Student: What is the target here, and where on it does the binder sit?

Tutor: It is an IclR-ED domain-containing protein from Gammaproteobacteria, and the sequence may cover just one domain of it. The binder is a 68-residue minibinder.

Student: Then these are the two starting sequences.
Target: MVGSSFLQSRNLLAIVHPILRQLMEDSGETVNLAVLDQSDHQAIIIDQVQCTQLMRMSAPIGGKLPMHASGAGKAFLAQLSEEQVTSLLHRKGLHAYTHATLVSPLHLKEDLAQTRKRGYSFDDEEHALGLRCVAACIYDEHREPFAAISISGPISRMTDDRVTELGALVIKAAKEVTLAYGGVK
Starting binder: MKKLTREMKEELEKEFGIERAVEHIKNTGTIELEDPEDVNLPDDPDNLQLFVIRLNDDGELVAEPKNQ

In silico complex, binder last:
Amino acid sequence: MVGSSFLQSRNLLAIVHPILRQLMEDSGETVNLAVLDQSDHQAIIIDQVQCTQLMRMSAPIGGKLPMHASGAGKAFLAQLSEEQVTSLLHRKGLHAYTHATLVSPLHLKEDLAQTRKRGYSFDDEEHALGLRCVAACIYDEHREPFAAISISGPISRMTDDRVTELGALVIKAAKEVTLAYGGVK
Amino acid sequence: MKKLTREMKEELEKEFGIERAVEHIKNTGTIELEDPEDVNLPDDPDNLQLFVIRLNDDGELVAEPKNQ
């Protein structure tokens, strides 16, 4: 479906924003909506609900996220074929943002397999030290991923046990948006 | 802009880390912080004093009141 993308974007935000707010309230952390920019192969933040903690952190709306080192990016990559991932990695490279960034195609592909198995992506200080992110994709009526919802926060609050809980929450939120949008996973 | 209070530094260090905060801001990230001394003003959340944390020309963290 190509035409009416502006109207689809307005409809998406109206559907998504209340779900993002509820997810922020349930998680206590900042929640983002990112869309895939097909031309540049990167995720772009288009909506955000900041948490209400005394200290809050966020990337700006309009900010670009690397496909291999961000929660949203890896959620998208996990839905691509191995050939598509290999082609994208060849084009974009595997820039090291931190010592934790997955810069081996083999290690990244193993992580994407785990992402598919558990249903959410996990950015474990791979984009920025001290920050963690979990994300899950939203799908259109053709089973194609076009957006991702993420929960992001400092590692001091997003502990290992918490990540598992937040992963479940982000999966549920992404399902709710997919269904409300008329999509099918 | 004002320098961070001891309480602000403690909260930022506890929740994130000062060196990590510097790196986050350098990468165009945003950090906002309520003054821990103002936690007693719950009656009007729109009136809470938020500070945006920035780097000054010397690379030090400073707090700028967020425009309401």
């Amino acid at each position: 479906m190509v035409g009416s993308s502006f109207l689809q974007s307005r409809n998406l935000l109206a559907i998504v924003h209340p779900i993002l707010r509820q997810l922020m309230e349930d998680s206590g952390e900042t929640v983002n909506l990112a869309v895939l920019d097909q031309s540049d192969h990167q995720a772009i933040i288009i909506d955000q609900v900041q948490c209400t903690q005394l200290m809050r952190m966020s990337a700006p709306i309009g900010g670009k996220l690397p496909m291999h080192a961000s929660g949203a990016g890896k959620a998208f990559l996990a839905q691509l074929s191995e050939e598509q991932v290999t082609s994208l990695l060849h084009r974009k490279g595997l820039h090291a943002y931190t010592h934790a960034t997955l810069v081996s195609p083999l290690h990244l592909k193993e992580d994407l397999a785990q992402t598919r198995k558990r249903g959410y992506s996990f950015d474990d200080e791979e984009h920025a030290l001290g920050l963690r992110c979990v994300a899950a994709c939203i799908y259109d009526e053709h089973r194609e991923p076009f957006a991702a919802i993420s929960i992001s926060g400092p590692i001091s609050r997003m502990t290992d046990d918490r990540v598992t809980e937040l992963g479940a929450l982000v999966i549920k939120a992404a399902k709710e948006v997919t269904l409300a949008y008329g999509g099918v996973k | 802009m004002k320098k961070l209070t001891r309480e602000m530094k403690e909260e930022l260090e506890k929740e994130f880390g000062i060196e990590r905060a510097v790196e986050h801001i350098k990468n165009t990230g945003t950090i906002e912080l309520e003054d821990p001394e103002d936690v007693n003003l719950p009656d009007d959340p729109d009136n809470l004093q938020l500070f945006v944390i920035r780097l000054n020309d010397d690379g030090e963290l400073v707090a700028e009141p967020k425009n309401q």

Tutor: The target's site centers on a strand, M55 to S58, with L131 and P154 on strands nearby. Loops supply Q50, L54, A59, P60, A128, L129, G130, S156 and R157. Much of that surface is nonpolar, but R56 and R157 add positive charge. The binder lays its own strand along the target's, with backbone hydrogen bonds from T30 to S58, E32 to R56 and E34 to L54, while its first two helices cover the methionines and the nearby loops. Every verdict on binding below comes from a computed interface score, and the structures are modelled too; nothing has been measured.

Student: Take the mutant F16M/E32T/V39P. In the starting binder, F16 packs against the target's M55, M57, G130 and L131, E32 pairs with R56, and V39 touches L54. What happens?

Tutor: It ranks worse than the starting design, which stays the best design so far. The model settles on no reliable pose, so there are no new contacts to read. Proline fits poorly inside most helices, so P39 may disturb helix 3, but the three mutations can't be separated.

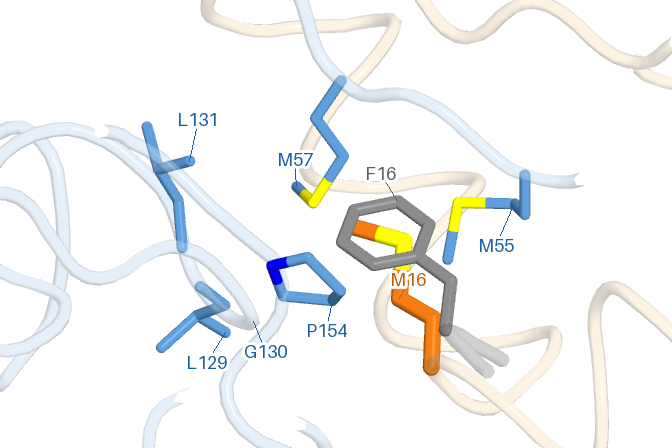
Binder mutation F16M, with the old side chain in gray, the new one in orange and target residues including M55, M57, G130 and L131 in blue. In every panel, a dashed line is a polar contact in that particular model; the description keeps to bonds found in a majority of the models.

Student: What about I31F/E32Q? I31 packs on the target's M57, and E32 pairs with R56 through its backbone and also packs on it.

Tutor: This mutant is predicted to bind worse than the starting design, so neither mutation is kept. Again the pose is too uncertain to show new contacts. The bulkier F31 may be hard to fit where I31 sat, though E32Q could share the blame.

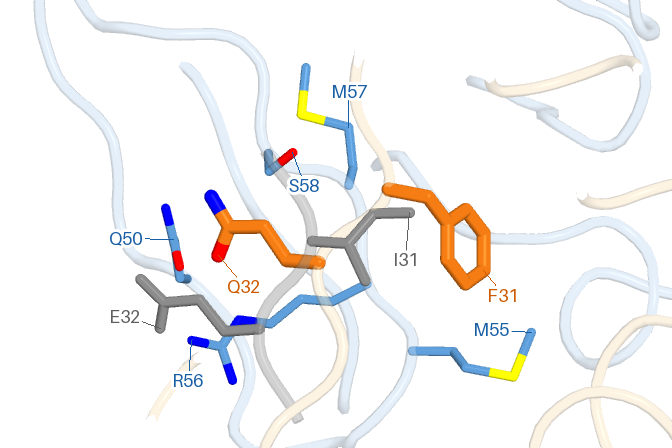
Binder mutations I31F and E32Q beside the target's M55, R56, M57 and Q50.

Student: Next is E15R/R20Y/L33Y. E15 forms a salt bridge with the target's R157 and a backbone hydrogen bond to S156, R20 forms a salt bridge with E125, and L33 packs on M55.

Tutor: The prediction puts it behind, and the starting design still leads. No dependable pose emerges. R15 would bring a positive charge to the neighborhood of the target's R157, a likely source of repulsion, but nothing here isolates it from the other two changes.

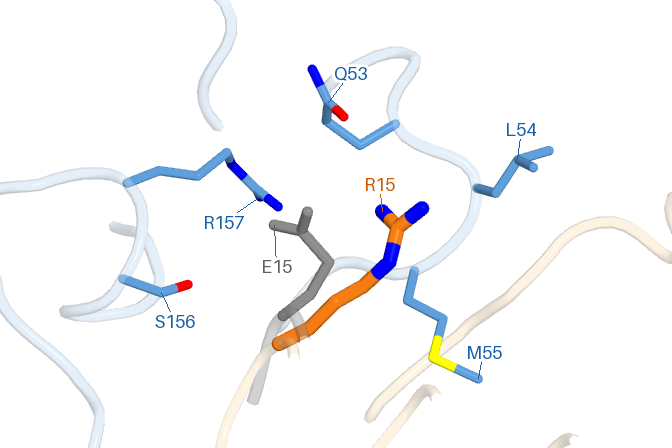
Binder mutation E15R near the target's M55, S156 and R157.

Student: Now a single mutation, H24W. H24, on helix 2, packs only on the target's M57.

Tutor: This one comes out far ahead in the prediction and becomes the best design so far. W24 keeps M57 and adds S58, A128 and L131. Two contacts go: L12 with M55, and F16 with L131. The likely reason is size, since a large aromatic ring can cover more of this mostly nonpolar patch. As the only change, H24W earns the credit.

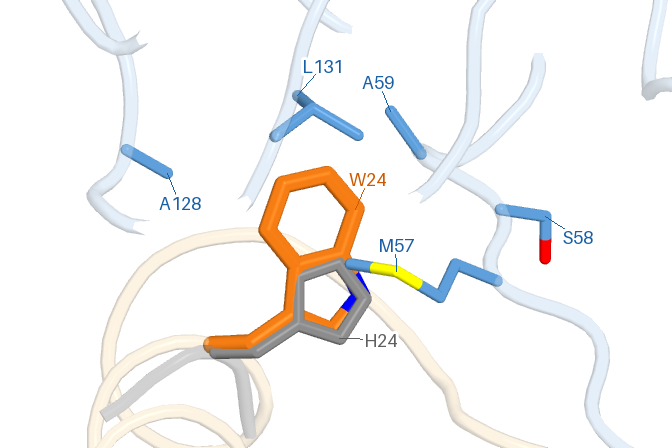
Binder mutation H24W against the target's M57, S58, A128 and L131.

Student: With W24 in place, how does E32N/E34I do? E32 now has only its backbone pairing with the target's R56. E34 pairs with L54 through the backbone, packs on it, and forms a salt bridge with R56.

Tutor: It is predicted to strengthen binding, so both mutations are carried forward. N32 keeps the backbone pairing, packs on R56 and gains a hydrogen bond to Q50. I34 gives up the salt bridge but keeps its backbone pairing and its packing on L54, and L12 touches M55 again. A nonpolar side chain probably suits L54 better than a charged one, but the two mutations arrive together and share the credit.

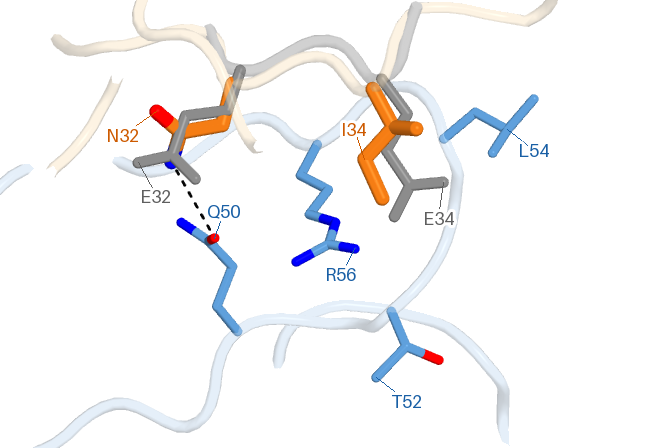
Binder mutations E32N and E34I near the target's Q50, L54 and R56.

Student: What if that design takes E15N/R20Y? E15 still holds S156 and R157 and packs on M55, while R20 has its salt bridge with E125 and packs on G130.

Tutor: The mutant ranks far worse, and the best design so far is unchanged. The pose is unreliable. One possible cost is the charge pairing with the target's E125, which tyrosine can't supply, but this mutant alone doesn't say which mutation does the harm.

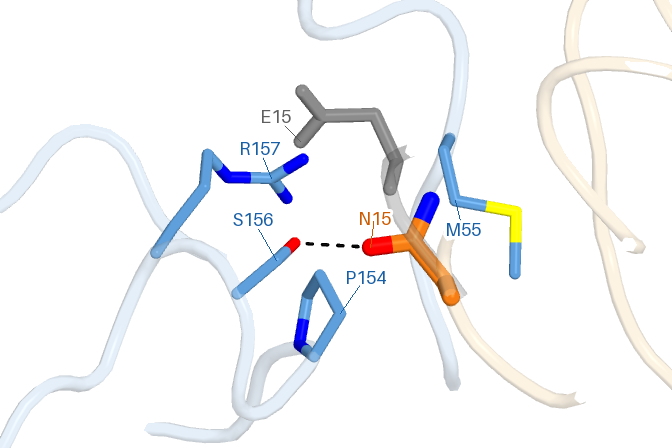
Binder mutation E15N near the target's M55, P154, S156 and R157.

Student: And E15N with F16V instead? F16 packs on the target's M55, M57 and G130.

Tutor: There is little to choose between this mutant and the best design so far, which stays in place. N15 keeps its backbone hydrogen bond to S156, reaches R157 by another hydrogen bond and touches P154; V16 keeps all three of F16's contacts. Those retained contacts may explain the level result, even though R20 loses G130 and L50 loses R56.

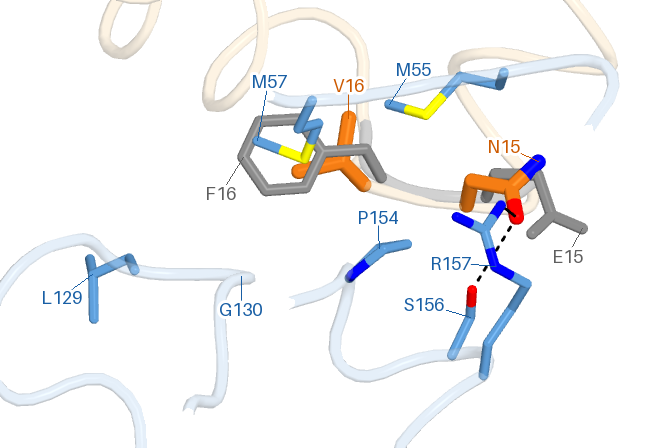
Binder mutations E15N and F16V near the target's M55, M57, G130, S156 and R157.

Student: Try R20Y/T30I. T30 pairs with the target's S58 through the backbone and has a further hydrogen bond to it.

Tutor: Binding is predicted to be far weaker, so neither mutation is kept. The modelled complex is not trustworthy enough to list contacts. R20Y again gives up the charge pairing with E125, a plausible cost, but T30I changes at the same time.

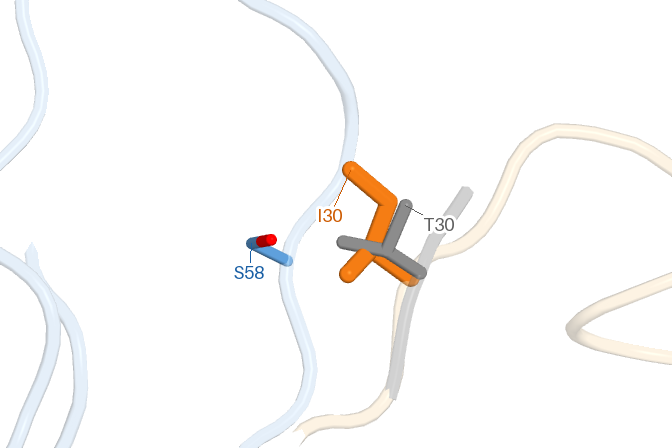
Binder mutation T30I laid onto the earlier design's pose, beside the target's S58.

Student: How about F16I/T30L/I34M, all at positions that touch the target's strand or L54?

Tutor: It falls far behind in the prediction, and the best design so far holds. With no settled pose, the contacts offer no explanation, and the three mutations can't be told apart.

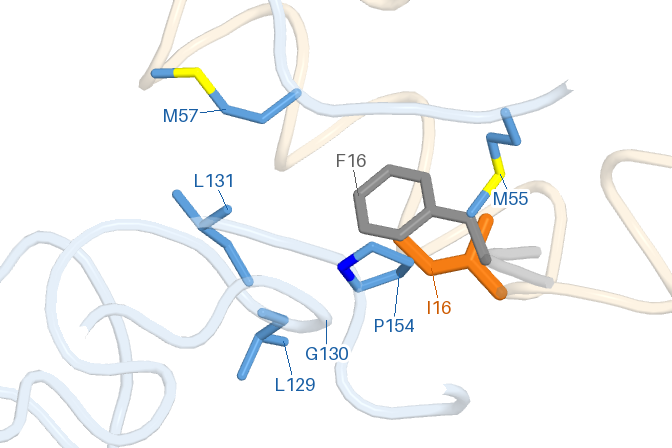
Binder mutation F16I near the target's M55, M57, G130 and L131.

Student: Then F16V by itself, where F16 packs on M55, M57 and G130?

Tutor: The prediction barely moves, so F16 stays. V16 again touches the same three target residues, while L12 loses M55 and T30 loses its extra hydrogen bond to S58. Valine is smaller but still nonpolar, which is probably enough here.

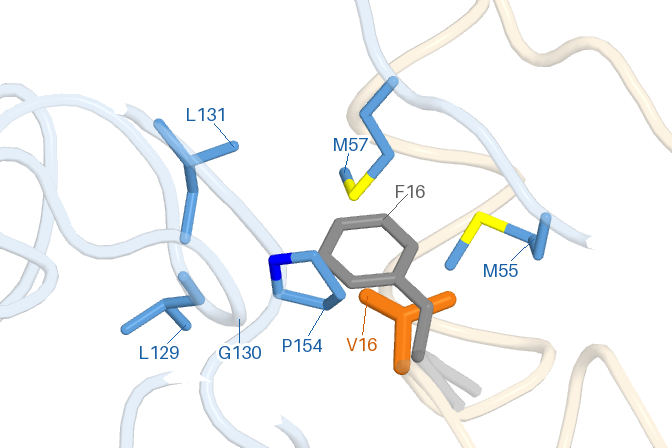
Binder mutation F16V near the target's M55, M57 and G130.

Student: And E15N by itself, giving up the salt bridge with R157?

Tutor: It ranks about level, and E15 stays in the best design so far. N15 still packs on M55, keeps the backbone hydrogen bond to S156 and forms a hydrogen bond to R157. A polar side chain without charge seems able to stand in for the salt bridge. It also means that R20Y, added to E15N earlier, is what turned a level result into a far worse one.

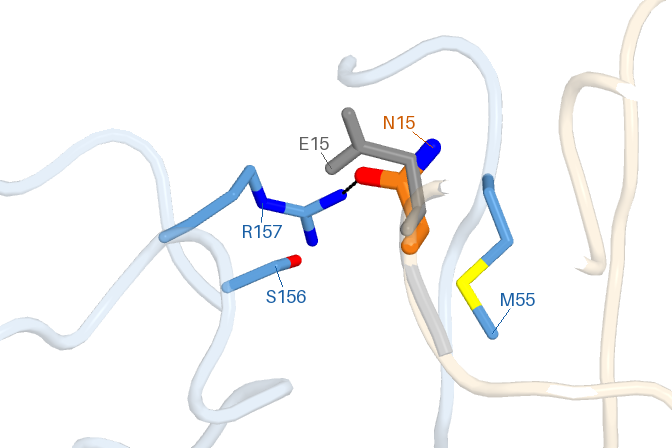
Binder mutation E15N near the target's M55, S156 and R157.

Student: What does N32T/L50F do? N32 bonds to the target's Q50 and R56, and L50 packs on R56.

Tutor: It is expected to hurt badly, and it is not kept. Yet T32 keeps its pairing and packing with R56, and F50 still packs there. The hydrogen bond to Q50 is gone, as is T30's extra one to S58. Those small losses don't clearly explain so large a drop.

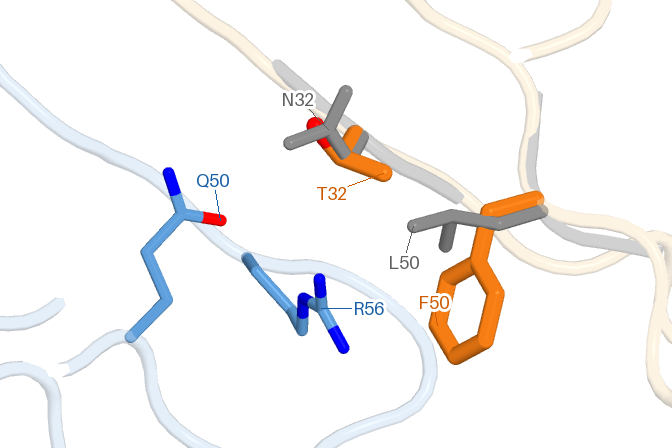
Binder mutations N32T and L50F near the target's Q50 and R56.

Student: And E15N/R20F/N32K? That changes the contacts to R157, E125 and Q50 all at once.

Tutor: This mutant is predicted to bind far worse, so the best design so far remains. No pose can be relied on. Since E15N alone is level, suspicion falls on R20F, N32K or the combination. K32 would put a positive charge near the target's R56, which may repel it.

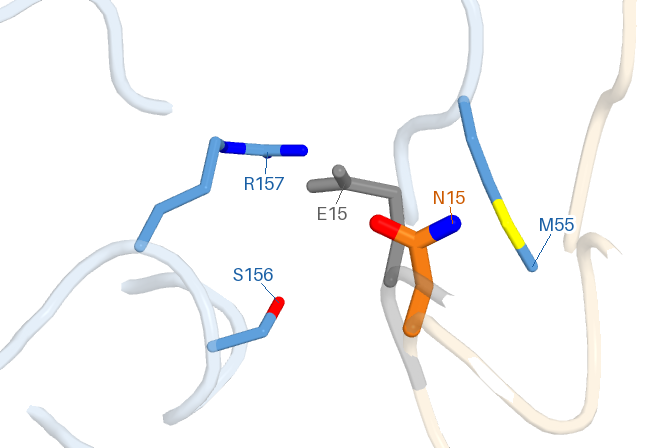
Binder mutation E15N near the target's M55, S156 and R157.

Student: What about N32S alone, at the residue that bonds to Q50 and packs on R56?

Tutor: No real change is predicted, and N32 stays. S32 keeps only the backbone pairing with R56, while W24 gains A59. The backbone pairing probably matters more than the side chain here. It also suggests that losing the Q50 bond was not what sank N32T/L50F.

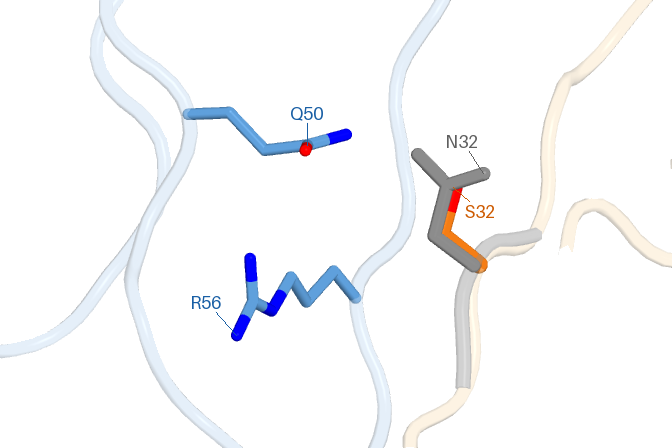
Binder mutation N32S near the target's Q50 and R56.

Student: Now E11L/R20Y/T30I. E11 packs on the target's L54, and the other two mutations are the pair tried before.

Tutor: This time the mutant comes out ahead and replaces the best design so far. L11 packs on L54 and M55. Y20 trades its salt bridge for packing on L129 and G130, and I30 keeps its backbone pairing with S58 while reaching P60. E15 loses one hydrogen bond to S156 but keeps the backbone one. The same pair without E11L fell far behind, so E11L makes the difference in this setting, probably because a nonpolar side chain suits L54 and M55 better than a charged one.

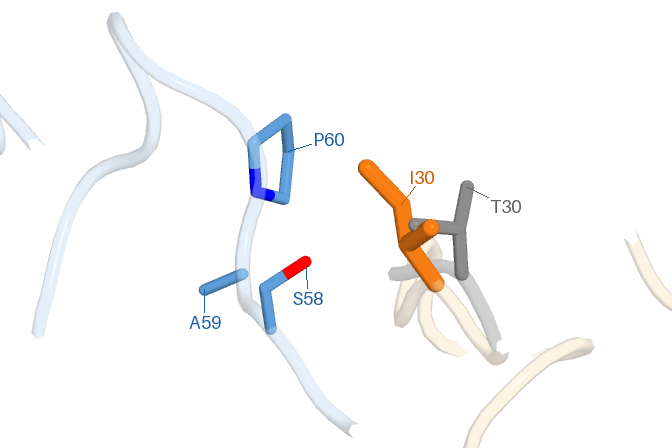
Binder mutation T30I near the target's S58, A59 and P60.

Student: So which design is the overall best?

Tutor: That one, predicted to bind far better than the start, with E11L, R20Y, H24W, T30I, E32N and E34I together.
Final binder: MKKLTREMKELLEKEFGIEYAVEWIKNTGIINLIDPEDVNLPDDPDNLQLFVIRLNDDGELVAEPKNQ

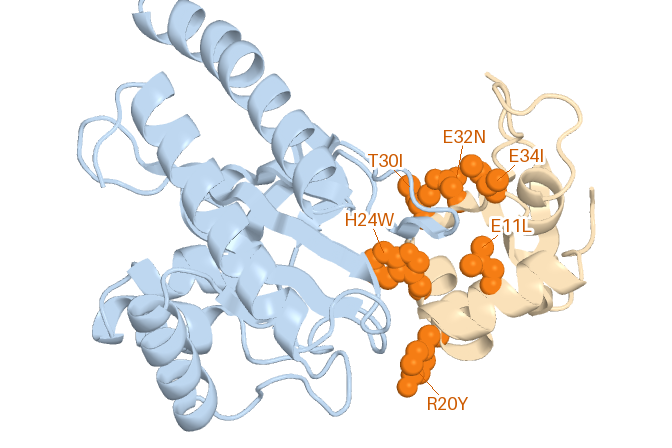
The whole final complex, with the target in pale blue, the binder in pale orange and the side chains that differ from the start as orange spheres.

Student: What does this target want from a binder, then?

Tutor: The predictions favor a strand whose backbone pairs with the target's L54, R56 and S58, as binder positions 34, 32 and 30 do. The clearest side-chain lesson is a large aromatic at 24, over M57, S58, A128 and L131. Position 11 favors a nonpolar residue against L54 and M55, at least alongside Y20 and I30. Position 16 accepts phenylalanine or valine; methionine and isoleucine appear only in combinations that rank worse. At 15, glutamate and asparagine do equally well near S156 and R157, and at 32, asparagine and serine do. Isoleucine at 34 looks favorable beside L54, though it came with E32N.

Be careful with position 20: tyrosine ranks well only with L11 and I30, and badly in every other combination tried. It is also prudent to avoid adding positive charge near R56 or R157, and to be wary of V39P, I31F, L33Y and L50F. Those cautions are tentative, because each of these changes was tried only in company.